# Designing a minibinder for an MmcQ/YjbR family protein

A glutamine that hydrogen-bonds to the binder's backbone stands out in the largely nonpolar site on this target, an MmcQ/YjbR family DNA-binding protein from Microbacteriaceae. All structures and binding changes here come from a computational model judging predicted interfaces, not from measurement.

Target: MTDLPDALPADYEPAHVFRVVAIPLDRGWGVWLRAADDSVIHSFGIGLPPEMPFRPDVLEVLGPVLNLQFRLAYMDDSAWDELENHWSAVVYEYTPR

Starting binder: SPEIEEELFQQLKKVVIKYSGFPEKKVEEVMREIYKENPDTLKTPEGVFYLLDLVFKELKKRQ

Here is the predicted structure of the unmutated complex.
Amino acid sequence: MTDLPDALPADYEPAHVFRVVAIPLDRGWGVWLRAADDSVIHSFGIGLPPEMPFRPDVLEVLGPVLNLQFRLAYMDDSAWDELENHWSAVVYEYTPR
Amino acid sequence: SPEIEEELFQQLKKVVIKYSGFPEKKVEEVMREIYKENPDTLKTPEGVFYLLDLVFKELKKRQ
């Protein structure tokens, strides 16, 4: 249960991630996991089926993905700052109970 | 891990119910069928997107 998903780099450590940035793409979001110095630790794409509204409903999928695939959490939906063309949130290590 | 993938499946099911309007039993049935044919989808975030797209497409065919 405590193992990270197979697709992550072997040296991935959730405690090194400071911030998650989500940027809109054609049919979803690009997501970047950044260290405190803004270097990119990992990136991936999240799409939305046409049946789901674009923004802010990407968070309903991104939250579980961050929790369960990357062991990262943000405090709640208010942790996301909407900037002109992207969303950003400070994250911390998620430990399943 | 299978436990993490199952927990993710259950959280995604809630999202699918919300946006599809189908009852939980039908949503789970369709999601299980598609996941069985695509067993690696919940191992990556890109796979999550792929699974959701297939599920919504299948549910739309049944409307």

That glutamine, target Q69, meets the binder's loop at L42 and T44. Binder helix 1 lies along target E60, P64 and L68, while helix 3 covers target F44, L48, M52, V61 and V65. Each variant is made from and compared with the incumbent, the best design so far.

## L8Y/K43R/P45M/V48Y

Binder L8 rests on target P64, L68 and Q69, P45 on target F44 and F70, and V48 on target V65; K43 is peripheral. The predicted consequence for binding is a large loss. No reliable pose emerges, perhaps because the tyrosines crowd the target helix.

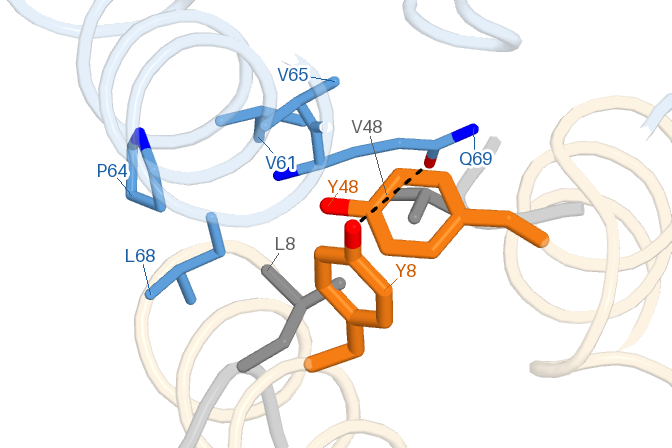
L8Y/V48Y near target P64, V65 and L68, with old side chains gray, new ones orange and target residues blue. In every panel, a dashed line is a polar contact in that particular model; the description keeps to bonds found in a majority of the models.

## S1K/Q11Y/Y19R/K43V

Binder Q11 touches target P64 and Y19 hydrogen-bonds to target D57 and E60, while S1 and K43 make little contact. With these mutations in place, predicted binding is far weaker. The model cannot place the binder, and disturbed helix 1 contacts may be why.

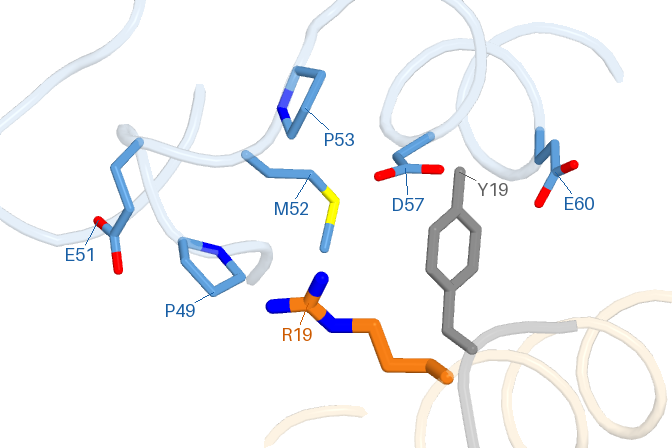
Y19R near target M52, D57 and E60.

## I4D/L8Q/F49L/K60L

Binder I4 and L8 share target L68, F49 lies against target G47 and L48, and K60 grazes target E51. This variant is expected to bind far worse. Its pose is uncertain, plausibly because polar side chains make poor partners for the target leucine.

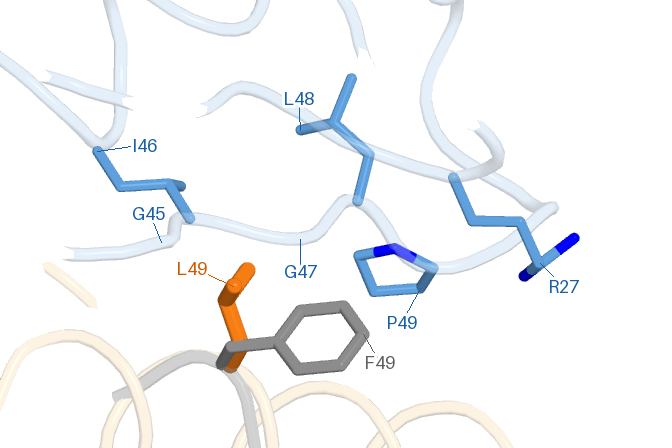
F49L, overlaid on the incumbent's pose, near target G47 and L48.

## Y19K/L51F/D53Y

Binder Y19 contacts target M52, P53, D57 and E60, D53 skims target P49, and L51 has no steady partner. The computed verdict is a large gain, and all three mutations are carried forward.

The pose shifts. Binder K19 lies against target P56 and forms a salt bridge with E60, while binder Y53 covers target P49 and M52. Binder S20 and F56 now reach target F54, and F56 also meets target P53. Charge pairing and an aromatic ring on a nonpolar loop probably help, though no mutation is tested alone.

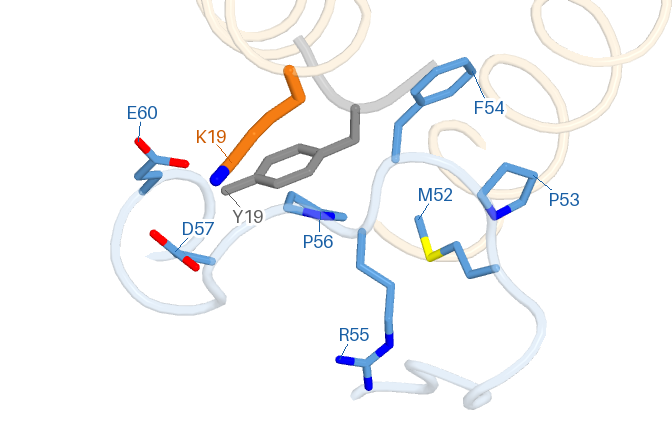
Y19K near target P56, D57 and E60.

## K19E/E46V/L52Y

Binder K19 pairs with target E60, L52 sits on target V61, and E46 brushes target F44 and G45. The modelled effect on binding is a large loss. No dependable pose results; repulsion from target E60 and crowding at V61 are both plausible causes.

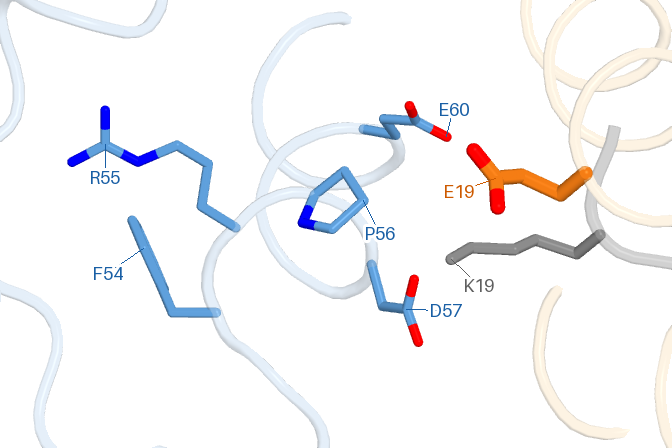
K19E near target D57 and E60.

## K19Y/K25E/Y53R/K57E

Binder K19 meets target P56 and E60, Y53 covers target P49 and M52, and K57 touches target P53; K25 has no steady contact. With these changes, predicted binding is far weaker than the incumbent's. Binder Y19 regains its hydrogen bonds, but R53 keeps only target P49, and binder S20 and F56 leave target F54. The hydrogen bonds apparently cannot replace the salt bridge and loop packing.

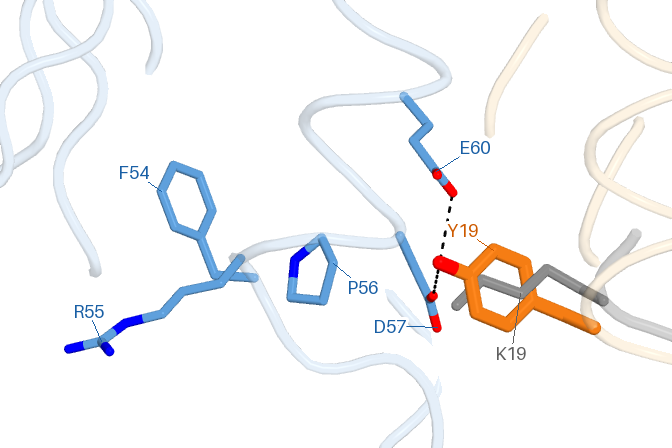
K19Y near target F54, D57 and E60.

## I4L/L42Q/K57R/K60I

Binder I4 touches target L68 and R71, L42 bonds to target Q69, and both lysines meet target P53. The model has this variant binding far worse. Binder L4 moves to target D3 and P96, Q42 keeps the backbone bond, and R57 barely reaches target P53. These modest shifts do not clearly explain the drop.

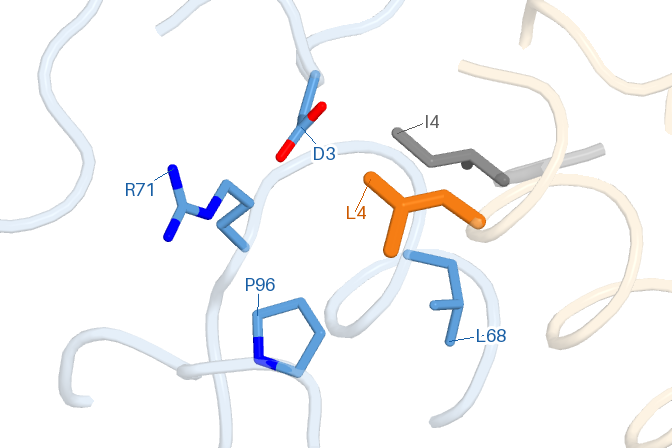
I4L near target D3, L68, R71 and P96.

## S20L/P45T/Y53F

Binder S20 touches target F54, P45 nestles against target F44 and F70, and Y53 covers target P49 and M52. The predicted verdict is a large loss. Binder T45 gains hydrogen bonds to target Q69 but leaves F70, and binder F53 trades target P49 for E51. The lost nonpolar contacts may outweigh the new bonds.

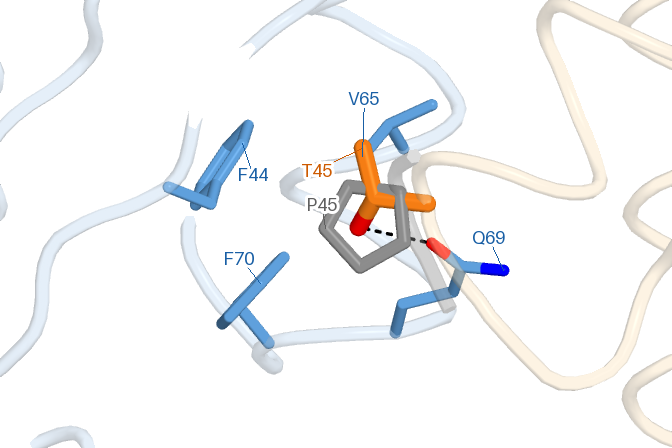
P45T near target F44, Q69 and F70.

## L8M/L12I/L59M/K60M

Binder L8 lies on the target helix and K60 on target P53 and F54; the other two leucines graze target V61 and F54. The computed consequence is a loss of binding. Binder M8 adds target V65 and M60 keeps its partners, so the contacts offer little explanation. Methionine's flexibility may carry a cost.

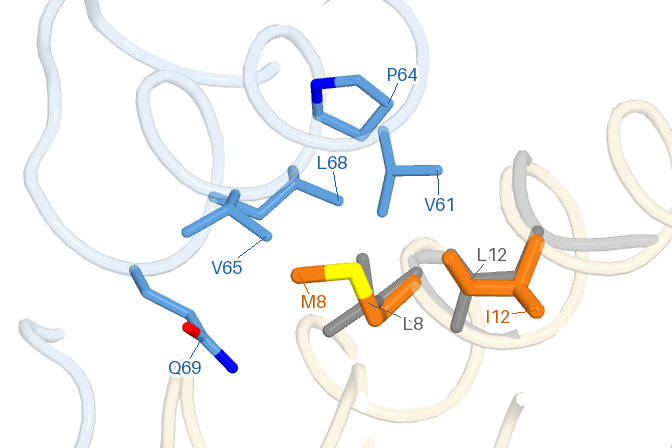
L8M/L12I near target V61, P64, V65 and L68.

## Q11F/K19F/E46N

Binder Q11 touches target P64, K19 pairs with target E60, and E46 skims target F44 and G45. With this set in place, expected binding is far weaker. The pose is unresolved, possibly in part because phenylalanine cannot form the salt bridge.

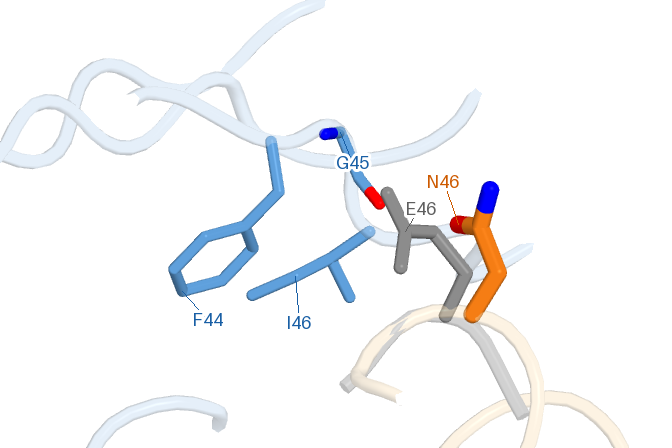
E46N, overlaid on the incumbent's pose, near target F44 and G45.

## E7D/K19A/K60R

Binder E7 rests on target L68, K19 on target P56 and E60, and K60 on target P53 and F54. This variant is predicted to bind far worse. All three positions lose steady contact, with the shorter aspartate and alanine perhaps lacking the reach.

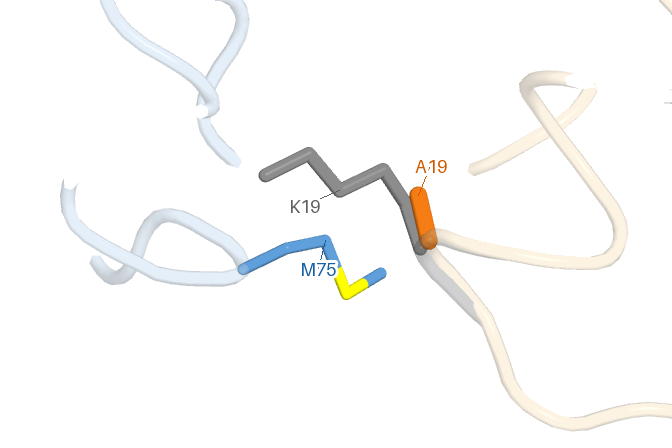
K19A near target M75, with the old binder overlaid on the new pose.

## I4E/K19F/V48F/F56L

Binder I4, K19 and V48 contact target L68, E60 and V65 respectively, and binder F56 spans target M52, P53, F54 and P56. The model's verdict is a large loss. No convincing pose remains, probably because several parts of the interface are disturbed together.

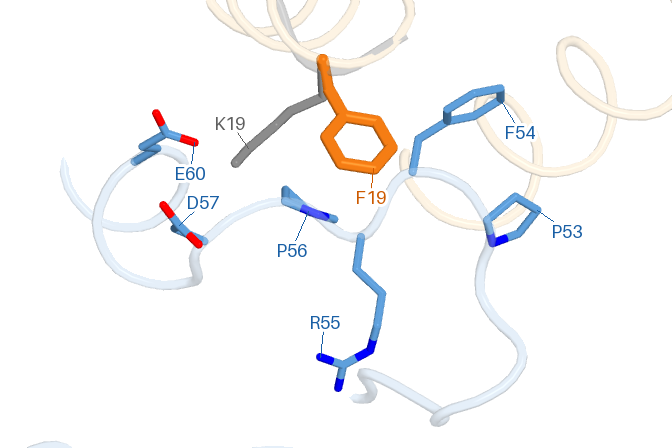
K19F, overlaid on the incumbent's pose, near target P56 and E60.

## L8V/S20M/T44N

Binder L8 meets target P64, L68 and Q69, S20 touches target F54, and the T44 backbone bonds to target Q69. The predicted effect on complex formation is a large loss. Placement is uncertain; valine may be too short, or methionine too bulky.

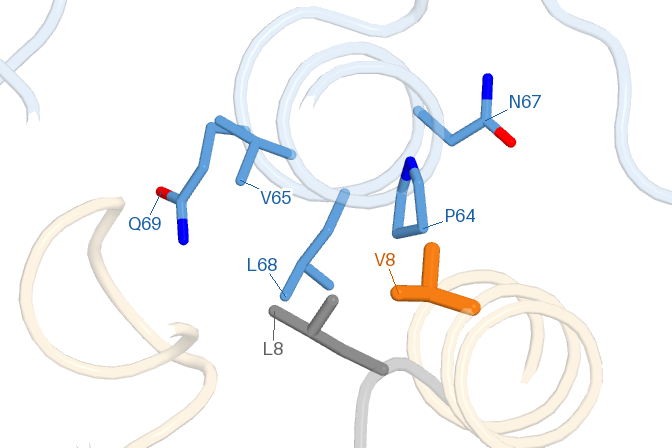
L8V near target P64, L68 and Q69.

## I4E/K19F/S20T/F56M

Binder I4 touches target L68 and R71, K19 pairs with target E60, and S20 and F56 share target F54. With these mutations, modelled binding is far weaker. Binder F19 finds target M52 and D57, but E4 only grazes target L68, and binder T20 and M56 disengage. Losing both salt bridge and loop packing is the likely cause.

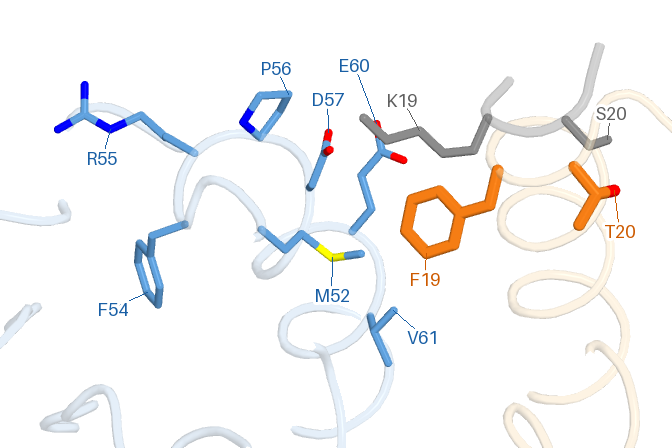
K19F/S20T near target M52, F54, D57 and E60.

## K18Y/K26E/Y35K/K57E

Binder K18 forms a salt bridge with target E60 and K57 touches target P53; K26 and Y35, on binder helix 2, have no steady partners. This variant is predicted to bind better and becomes the incumbent.

Binder Y18 only brushes target E60, while E57 keeps target P53. Binder K19 adds packing against target F54 and E60, and binder Q63 replaces K60 on target F54. Closer seating of K19 or a less positive binder may help, but the four mutations cannot be separated.

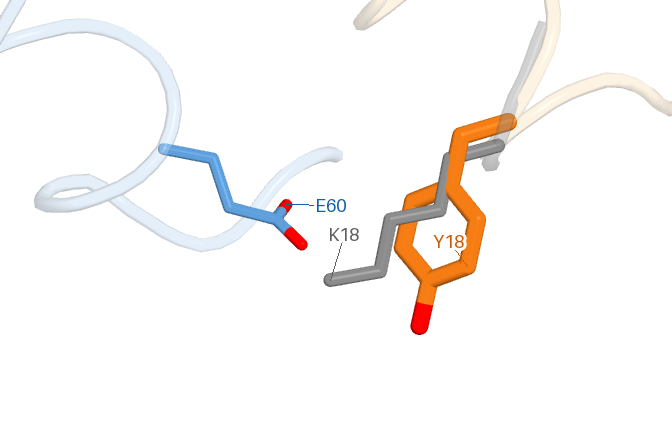
K18Y beside target E60.

## Q11T/F56M/L59P

Binder Q11 touches target P64, F56 spans the target loop from M52 to P56, and binder L59 skims target F54. The computed consequence is a large loss. Binder T11 keeps its partner, but M56 and P59 have none, and K19 leaves target F54 and P56 while gaining a salt bridge to D57. The missing ring probably matters, and proline may distort helix 3.

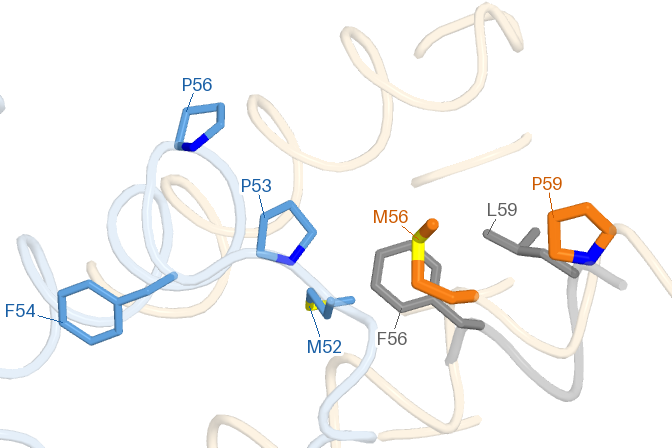
F56M/L59P near target M52, P53, F54 and P56.

## S20W/E46M/V48Y/F49S

Binder S20 touches target F54, E46 grazes target F44, V48 sits on target V65, and F49 contacts target I46, L48 and V61. With these in place, predicted binding is far weaker. No trustworthy pose appears, suggesting that serine leaves a nonpolar gap or the larger rings clash.

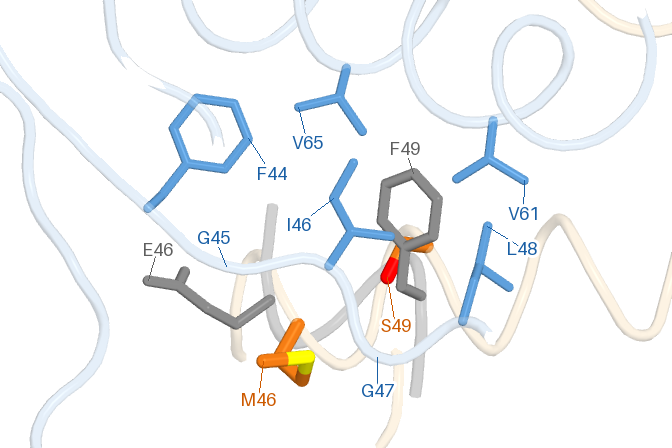
F49S/E46M near target F44, I46, L48 and V61.

## S1I/L8R/S20N

Binder S1 touches target D3, L8 lies on target P64, L68 and Q69, and S20 meets target F54. This variant is expected to bind far worse. The model settles on no pose, perhaps because arginine brings charge into a mostly nonpolar contact.

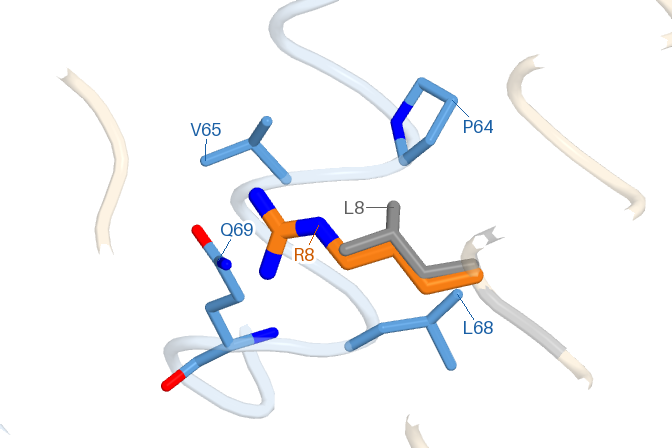
L8R, overlaid on the incumbent's pose, near target P64, L68 and Q69.

## The resulting design

The best design combines Y19K/L51F/D53Y with K18Y/K26E/Y35K/K57E. It has a confidently modelled interface and is predicted to bind far better than the start.

Final binder: SPEIEEELFQQLKKVVIYKSGFPEKEVEEVMREIKKENPDTLKTPEGVFYFLYLVFEELKKRQ

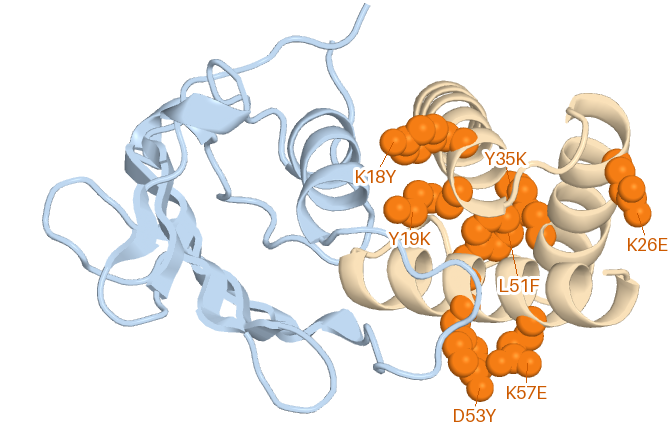
The final complex, with the target pale blue, the binder pale orange and side chains that differ from the start as orange spheres.

## What the predictions favor

Because mutations always come in groups, each preference is an inference. Around the target's P49–P56 loop, the predictions favor aromatic binder residues Y53 and F56, a small S20 beside target F54, and K19 reaching target E60. Every variant that replaces this lysine fares far worse. The earlier variant with arginine there also loses, so positive charge alone may not suffice.

Elsewhere, they favor aliphatic binder residues I4, L8, V48 and L52 along the target helix, P45 against target F44 and F70, and F49 against target I46, L48 and V61. The binder loop at L42 and T44 holds target Q69 through its backbone.

They disfavor polar or charged replacements in those nonpolar contacts, large rings at binder positions 8, 48 and 52, anything bulkier than serine at 20, and removal of the rings at 49, 53 and 56.